# Designing a Nanobody for a Metallopeptidase Domain Surface

Acids and grease sit side by side on this target. Helices carry the acids E40, D43 and D47 close to the oily residues W3, L7, M39, I50 and V51, and strands add I14 and V16 at the edge. A binder has to answer the charges without leaving the oily side chains exposed to water, and the same few loops must do both jobs.

The target is a YgjP-like metallopeptidase domain-containing protein from Bacteria. The binder is a nanobody, a single antibody domain that reaches its target mainly through three loops, CDR1, CDR2 and CDR3. Every structure and every binding outcome here comes from computation, not from the bench, and any of them may be wrong.

Target sequence: MAWALRLRVNPKIIRVQEMRRKWGSCSSSGIVTLALDLMEQDDSFQDYVIVHELLHLRFPTHGKMFKALMTAHVPGWRKHDINR

Starting nanobody sequence: EVQLVESGGGLVQTGDSLRLSCAASGSNVNIERPAWFRQAPGKQRELVARVLILGIPVYADFAKVRFTISRDTAKQTVYLQMSSLRPEDTAVYYCAVRHRGREYWGQGTQVTVSS

Backbone model:
């Protein structure tokens, strides 16, 4: 609840399941899916994936505002790759 | 340097509720990203629940309706509230937390659900 207000996002569902090609995804219907094995990754990468997918609820592309919010919440995020 | 002790496991019947506790101790410990995992005999350890950045809880599919992860920061304790237990929930349940980027595990507590 508080995190949704802080990021100004309103996901319909956040779920965890096996994903082979991606660490996470965000559908246009508001479903955020996270990879099961993401739960065992290091903190900085977990944060990167989670904030990255949540922000796609508001920003479908990696524009200026997306990048600013990523930097604010996940300093150093550019070193990470969302793909496996 | 972080020690975790699970408790609250035991033998219960199908449909029962059970609350697992995980007490964290250690110098300057700060419970981060608390999680519960479980391992049934002959199976791989699997995620039950984890609390992520900003306090976001996530659950495995089998747990999302019936189980709730929570914590009491003042007591340095992590909980797993389990309801509507089924025989397939029989497993050793492990608490995990992170502290300064390292993950620490408890020894596990057995939960056995009889029909």
């Amino acid at each position: 609840m508080a995190w949704a207000l802080r990021l100004r996002v309103n996901p319909k569902i956040i779920r965890v399941q096996e994903m082979r090609r991606k660490w996470g995804s965000c559908s246009s219907s508001g479903i955020v899916t996270l990879a099961l094995d993401l739960m065992e990754q290091d903190d900085s990468f977990q944060d990167y994936v989670i904030v990255h997918e949540l922000l796609h609820l508001r920003f479908p592309t990696h524009g200026k505002m997306f990048k600013a919010l990523m930097t604010a919440h996940v300093p150093g995020w550019r070193k990470h790759d969302i793909n496996r | 340097e972080v020690q975790l002790v699970e408790s609250g496991g035991g033998l219960v019947q199908t449909g029962d509720s059970l609350r697992l506790s995980c007490a964290a101790s250690g110098s300057n410990v700060n419970i981060e990203r608390p999680a519960w995992f479980r391992q049934a005999p002959g199976k791989q350890r699997e995620l039950v629940a984890r609390v992520l950045i900003l306090g976001i809880p996530v659950y495995a599919d089998f747990a999302k309706v019936r189980f709730t992860i929570s914590r009491d920061t003042a007591k340095q304790t992590v909980y797993l509230q389990m309801s509507s237990l089924r025989p397939e929930d029989t497993a050793v349940y492990y608490c995990a937390v992170r502290h300064r980027g390292r993950e620490y595990w408890g020894q596990g507590t057995q939960v056995t659900v009889s029909s």

Residues are counted sequentially along each chain, not by an antibody numbering scheme. In the starting model, the binder's R33 and R98 face the target's acids, R50 reaches M39, and a run of oily CDR2 residues covers the greasy patch. Each mutant below is compared with the running best, which at first is this starting design.

## 1. E32Y + Y59M

Problem: The binder's E32, in CDR1, sits near the target's D43, and two negative charges repel. Y59, at the end of CDR2, only grazes V16. Should I expect E32Y + Y59M to boost binding?

Solution: No, a large decline is predicted, and the starting design stays the running best. The model no longer places the mutant with confidence, so there are no new contacts to read. Removing a like charge looks sensible on paper, and the old contacts don't explain the drop. Nor can the two mutations be told apart.

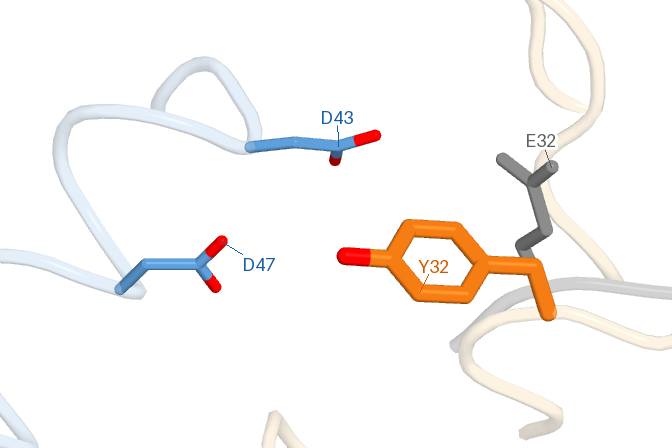
E32Y near the target's D43 and D47, with the old side chain in gray, the new one in orange and the target's residues in blue. In every panel, a dashed line is a polar contact in that particular model; the description keeps to bonds found in a majority of the models.

## 2. L52Y + R98K

Problem: L52 in CDR2 packs against the target's M39 and I50. R98 in CDR3 forms a salt bridge with D43 and a hydrogen bond to the backbone of Q41. Classify the L52Y + R98K mutant as affinity-enhancing, affinity-reducing or neutral toward the target.

Solution: Affinity-reducing, by a wide margin, according to the prediction. The running best is unchanged. No dependable placement emerges for either new side chain. Lysine keeps the positive charge, so the bulkier, more polar tyrosine may be the harder fit, but the pair leaves that open.

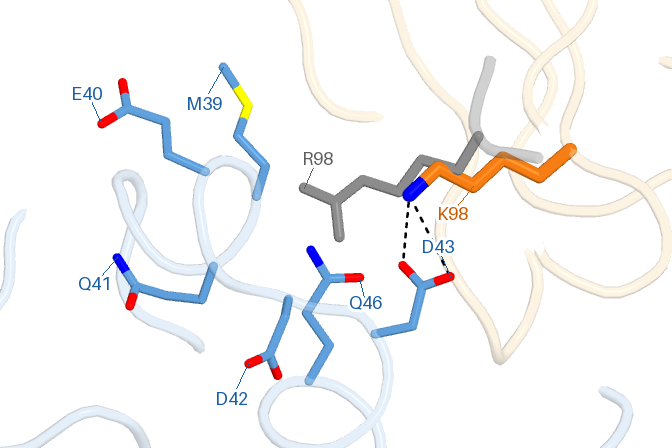
R98K beside the target's Q41, D43 and neighboring residues.

## 3. L54N + I56N

Problem: Two oily CDR2 residues cover the target's W3: L54, which also packs on L7, and I56. Asparagine is polar. Does L54N + I56N weaken binding?

Solution: Yes, and the predicted loss is large, so the mutant is set aside. Its position on the target becomes uncertain in the model. A likely reason is that polar amides make poor partners for tryptophan and leucine, though the result can't be pinned on either position alone.

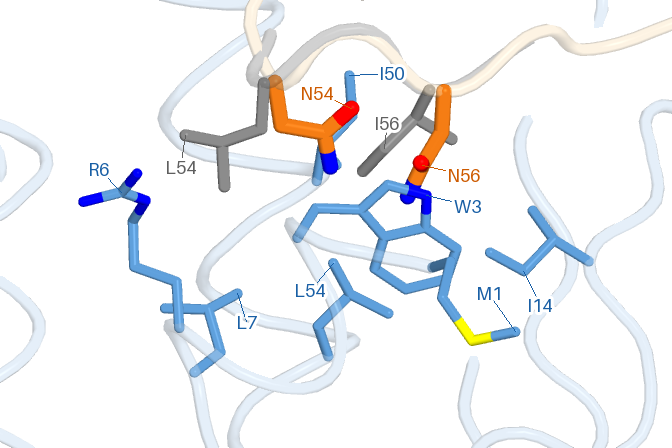
L54N and I56N, laid onto the earlier design's pose, near the target's W3, L7 and I50.

## 4. I53Y + I56R

Problem: I53 in CDR2 packs on the target's I50 and V51 and against D47, while I56 packs on W3. One mutation brings in an aromatic ring, the other a positive charge. Should I expect I53Y + I56R to boost binding?

Solution: No, expect a steep decline, at least as modelled. The starting design remains the running best. The model can't settle on a binding arrangement. Swapping isoleucine for a charged side chain probably costs oily contact with W3, but how much I53Y adds to the damage is unknown.

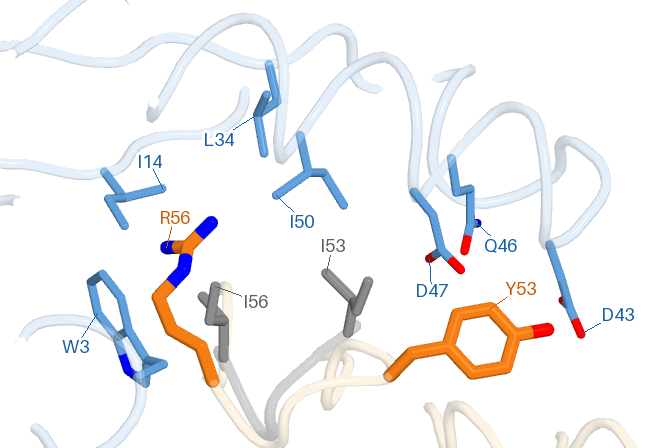
I53Y and I56R, laid onto the earlier design's pose, near the target's W3, D47 and I50.

## 5. R50D

Problem: R50, at the start of CDR2, lies against the target's M39 and uses its side chain to hydrogen-bond that residue's backbone. Classify the R50D mutant as affinity-enhancing, affinity-reducing or neutral toward the target.

Solution: Affinity-reducing, with a large predicted loss from this single mutation. The running best stands. The mutant has no reliable modelled pose. Aspartate is much shorter than arginine and carries the opposite charge, so it probably can't replace the contact with M39.

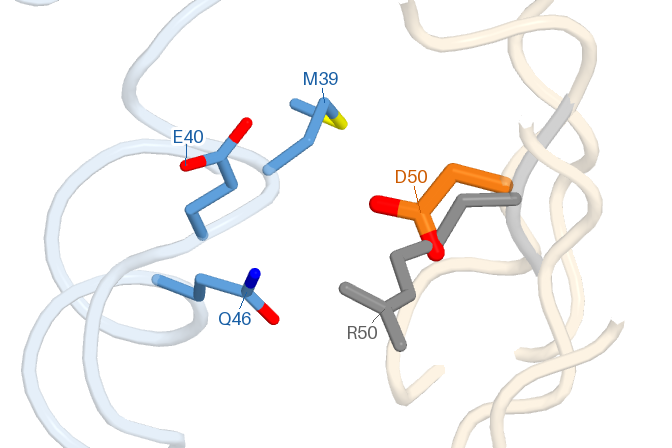
R50D, laid onto the earlier design's pose, near the target's M39, E40 and Q46.

## 6. L52G + Y59G

Problem: L52 fills space against the target's M39 and I50, and Y59 brushes V16. Glycine has no side chain to offer at either place. Does L52G + Y59G weaken binding?

Solution: Yes, it does, and heavily, in the prediction. The starting design is kept. Again the model loses its grip on where the binder sits. The missing oily contact at position 52 is a plausible cause, since Y59 had little contact to lose, but the two mutations were never separated.

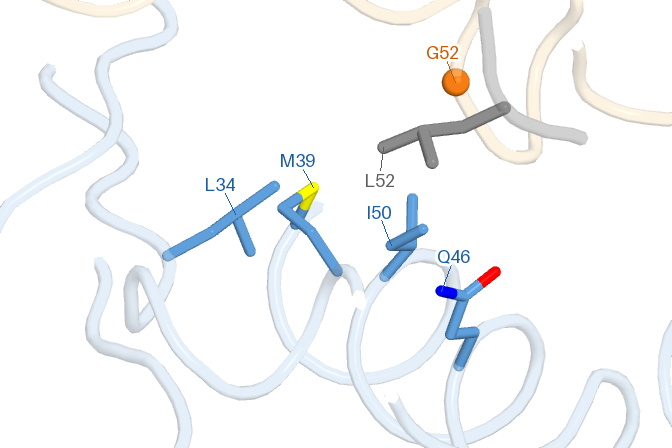
L52G, laid onto the earlier design's pose, near the target's M39 and I50.

## 7. N30T + Y59T

Problem: N30 in CDR1 has no lasting contact with the target, and Y59 in CDR2 only skims V16. Both become threonine, a small polar residue. Should I expect N30T + Y59T to boost binding?

Solution: Yes, a boost is likely according to the model, and this mutant becomes the running best. Neither threonine holds a steady contact with the target, so direct contacts don't explain the gain. The credit belongs to the pair, not to one mutation.

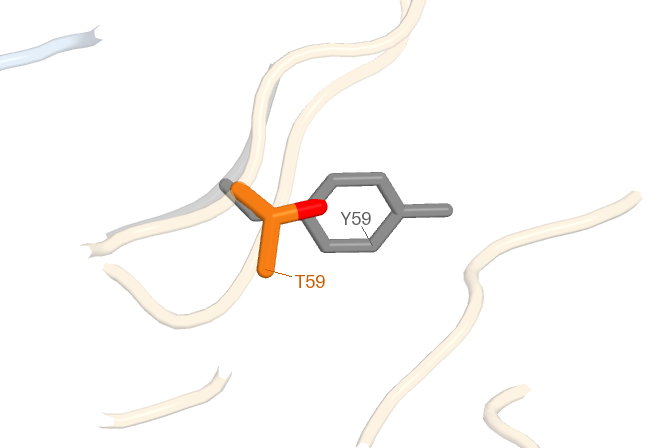
Y59T at the end of CDR2, with no target residue close enough to be drawn.

## 8. P57T + E103K

Problem: P57 in CDR2 and E103 in CDR3 make no steady contact with the target. Lysine at position 103 would put a positive charge on a binder facing an acidic surface. Classify the P57T + E103K mutant as affinity-enhancing, affinity-reducing or neutral toward the target.

Solution: Affinity-reducing, and strongly so in the prediction, so the running best carries on without it. T57 still touches nothing steadily, while K103 does gain a salt bridge with the target's E40. The contacts don't explain the drop, which shows that a new charge pair is no guarantee of better predicted binding.

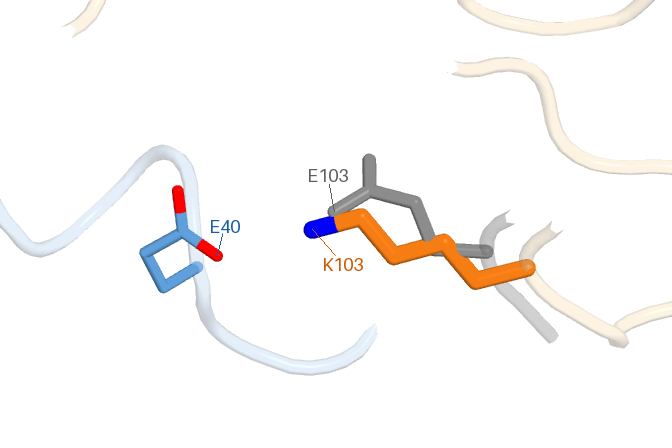
E103K beside the target's E40.

## 9. R98M + G101E

Problem: In the running best, R98 pairs with the target's D43 and hydrogen-bonds the backbones of M39 and Q41. G101, also in CDR3, just reaches D43. Does R98M + G101E weaken binding?

Solution: Yes, a severe weakening is predicted, and the running best is retained. The modelled interface is no longer trustworthy. The mutant loses a positive charge and gains a negative one near an acidic patch, which probably hurts, though the share of each mutation is unclear.

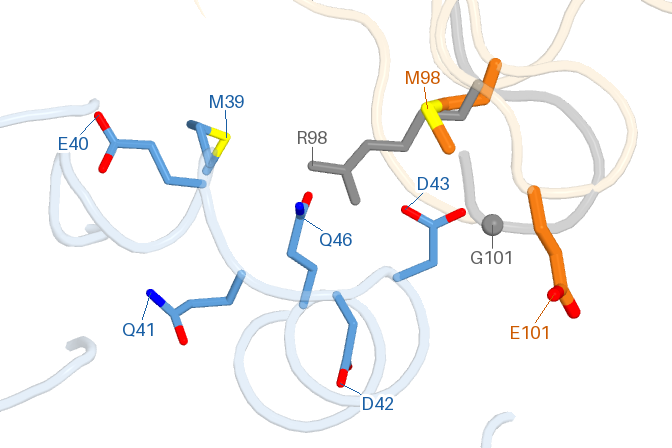
R98M and G101E near the target's M39, Q41 and D43.

## 10. L54I + I56L

Problem: L54 packs on the target's W3, L7 and H73, and I56 packs on W3. Here leucine and isoleucine trade places, so the amount of grease stays the same and only its shape changes. Should I expect L54I + I56L to boost binding?

Solution: No, the prediction is a large decline, and the mutant goes no further. It has no confident placement. Since oiliness and size are conserved, side-chain shape may matter here, but the pair doesn't reveal which position is sensitive.

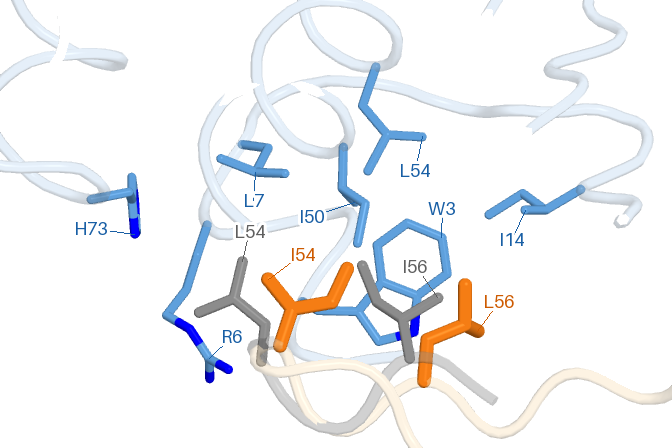
L54I and I56L, laid onto the earlier design's pose, near the target's W3, L7 and H73.

## 11. I56T

Problem: I56 packs on the target's W3. Threonine is also branched, but it is smaller and carries a polar hydroxyl. Classify the I56T mutant as affinity-enhancing, affinity-reducing or neutral toward the target.

Solution: Affinity-reducing, with a large predicted effect. The running best doesn't change. The model fails to commit to a pose. This mutation stands alone, so the loss belongs to position 56, probably because threonine offers W3 less oily surface.

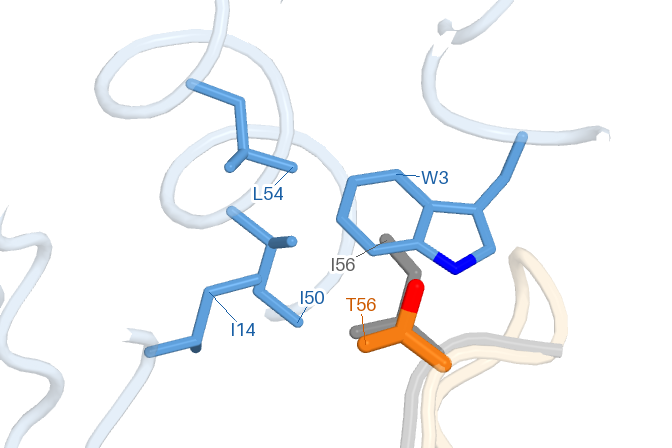
I56T, laid onto the earlier design's pose, near the target's W3, I14 and I50.

## 12. R50L

Problem: R50 both packs on the target's M39 and hydrogen-bonds its backbone. Leucine could still offer grease to methionine, but its side chain can't form hydrogen bonds. Does R50L weaken binding?

Solution: Yes, by a large amount in the prediction, and R50 stays in the running best. No secure contacts can be read from the mutant's model. Losing the hydrogen bond is the likely reason, and it also fits the earlier result with aspartate.

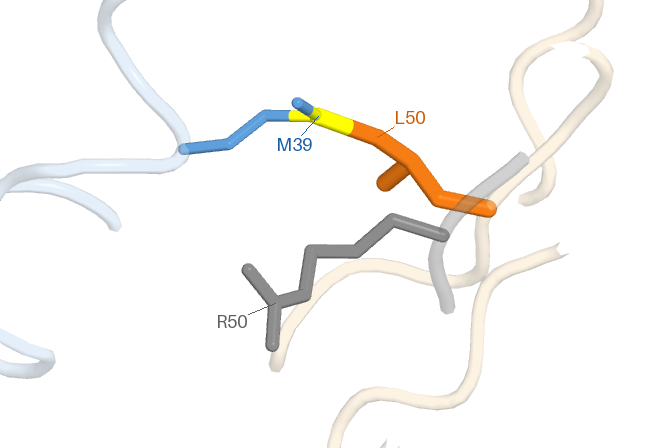
R50L beside the target's M39.

## 13. I56S

Problem: I56 still packs on the target's W3. Serine is smaller than isoleucine and polar. Should I expect I56S to boost binding?

Solution: No, a sharp decline is expected from the model, and the running best keeps its isoleucine. The binder's placement is again unresolved. As with threonine, a small polar side chain probably covers too little of the tryptophan.

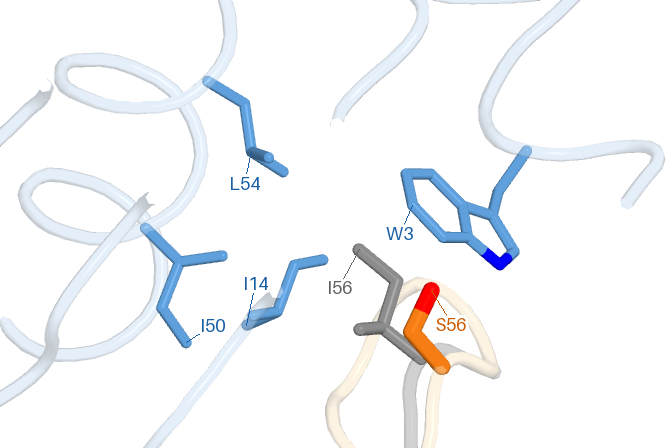
I56S, laid onto the earlier design's pose, near the target's W3, I14 and I50.

## 14. L52V

Problem: L52 packs on the target's M39 and I50. Valine is just as oily in character but slightly smaller. Classify the L52V mutant as affinity-enhancing, affinity-reducing or neutral toward the target.

Solution: Affinity-enhancing, the model predicts, and L52V joins the running best. V52 still packs on I50 but no longer on M39. Fewer contacts with a better predicted outcome is a puzzle that the contacts don't solve. Perhaps the smaller side chain simply fits this spot more comfortably.

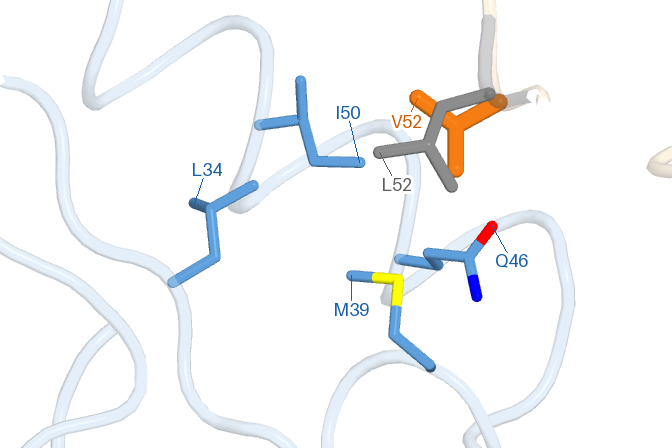
L52V near the target's M39 and I50.

## 15. V58W + G101I

Problem: V58 in CDR2 packs on the target's V16 and M39, and G101 in CDR3 barely meets D43. Both mutations add bulk. Does V58W + G101I weaken binding?

Solution: Yes, a heavy loss is predicted, and the running best holds. The model gives no firm position for the mutant. Large side chains may not fit where small ones sat, but either mutation could be responsible.

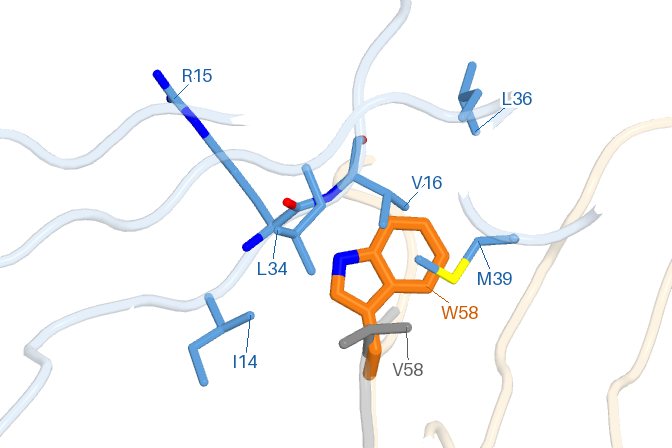
V58W, laid onto the earlier design's pose, near the target's V16, L34 and M39.

## 16. R33T + I53F

Problem: R33 in CDR1 forms salt bridges with the target's D43 and D47 and hydrogen-bonds Q46. I53 packs on D47, I50 and V51. Should I expect R33T + I53F to boost binding?

Solution: No, the model expects a large decline, and the mutant is dropped. Its pose can't be relied on. Threonine has no charge to offer the two aspartates, which is a probable cost. The effect of phenylalanine can't be judged separately.

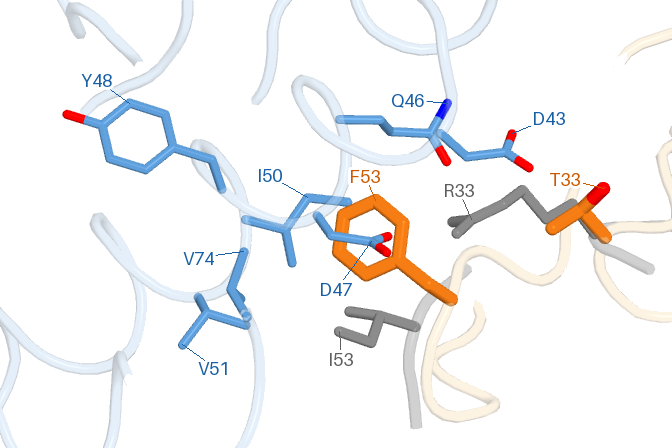
R33T and I53F, laid onto the earlier design's pose, near the target's D43, D47 and I50.

## 17. R33N + I56L

Problem: R33 again holds the target's D43, D47 and Q46, and I56 covers W3. Asparagine is polar but uncharged, while leucine stays oily. Classify the R33N + I56L mutant as affinity-enhancing, affinity-reducing or neutral toward the target.

Solution: Affinity-reducing, and the predicted drop is large. The running best remains in place. The model can't anchor the mutant. The missing positive charge at position 33 is a reasonable suspect, yet I56L came along with it and may share the blame.

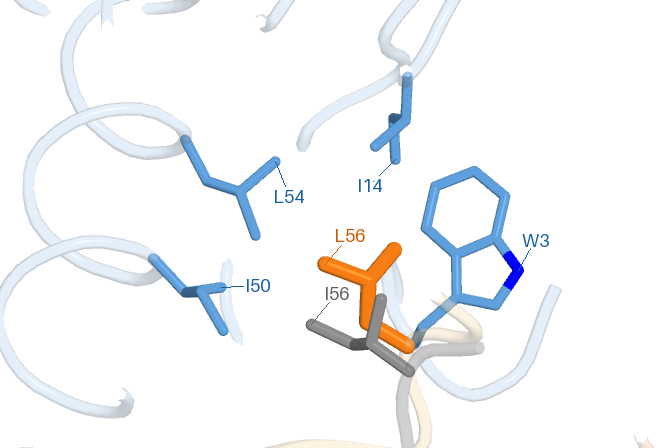
I56L near the target's W3, I14 and I50.

## 18. R33K + P57E

Problem: R33 bridges the target's D43 and D47 and bonds to Q46. Lysine is also positively charged. P57 has no steady contact, and glutamate there adds a negative charge. Does R33K + P57E weaken binding?

Solution: No, it is predicted to strengthen it, and the mutant becomes the running best. K33 keeps all of R33's contacts, and E57 still makes none. Elsewhere, the binder's K64 gains a hydrogen bond to the backbone of I14, while D61 loses one to Q17 and R98 loses one to the backbone of M39. These trades don't clearly explain the gain, which belongs to the pair.

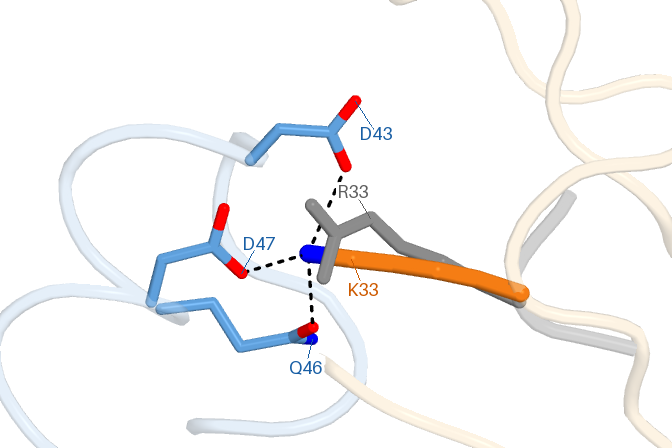
R33K near the target's D43, Q46 and D47.

## 19. R98L

Problem: In the running best, R98 forms a salt bridge with the target's D43 and hydrogen-bonds the backbone of Q41. Leucine is oily and uncharged. Should I expect R98L to boost binding?

Solution: No, expect a decline, plain but smaller than a collapse, in the model's estimate. R98 stays. L98 still packs on D43, but the salt bridge and the bond to Q41 are gone. K33's bond to Q46 and K64's bond to I14 disappear too, and E32 no longer sits close to D43. An oily side chain is probably a poor match for an acid.

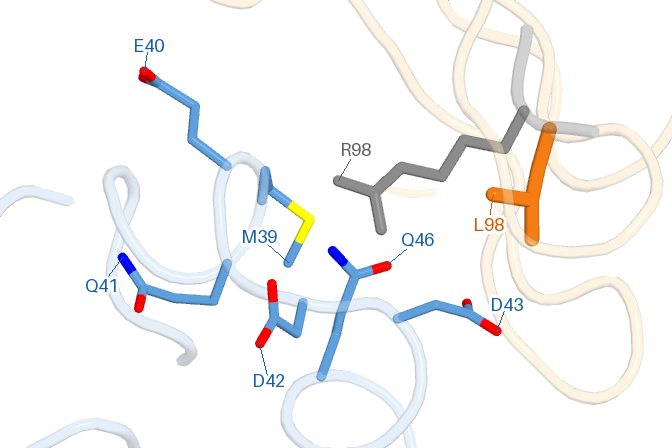
R98L near the target's M39, Q41 and D43.

## The overall best

The R33K + P57E mutant finishes as the best design. It differs from the starting nanobody by N30T, R33K, L52V, P57E and Y59T, and its binding is predicted to be far better.

Final nanobody sequence: EVQLVESGGGLVQTGDSLRLSCAASGSNVTIEKPAWFRQAPGKQRELVARVVILGIEVTADFAKVRFTISRDTAKQTVYLQMSSLRPEDTAVYYCAVRHRGREYWGQGTQVTVSS

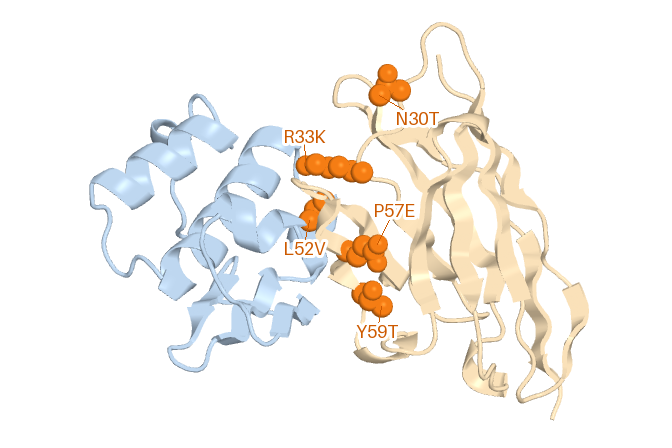
The whole final complex, with the target in pale blue, the nanobody in pale orange and the side chains that differ from the start as orange spheres.

## What this target wants from a binder

The predictions favor positive charge facing the target's acids. At position 33, lysine keeps the contacts with D43 and D47, while the uncharged replacements fared badly, always in company with another mutation. At position 98, arginine is favored: leucine alone lowers predicted binding, and lysine remains unsettled because it was only tried beside L52Y. Position 50 wants arginine for M39, as aspartate and leucine each failed alone.

The greasy patch calls for oily CDR2 side chains of the right shape. Isoleucine at 56 is the clearest case, since threonine and serine each cost a great deal on their own. I53, L54 and V58 look valuable too, but their replacements were only tested in pairs. At 52, the smaller valine is preferred to leucine.

Positions 30, 57 and 59 touch little or nothing, yet changes there arrived in improved pairs, so they deserve attention without a firm explanation. What to avoid is polar side chains over W3, lost positive charge near D43, and faith in any single new contact: K103 reached E40, and its mutant was still predicted to bind far worse.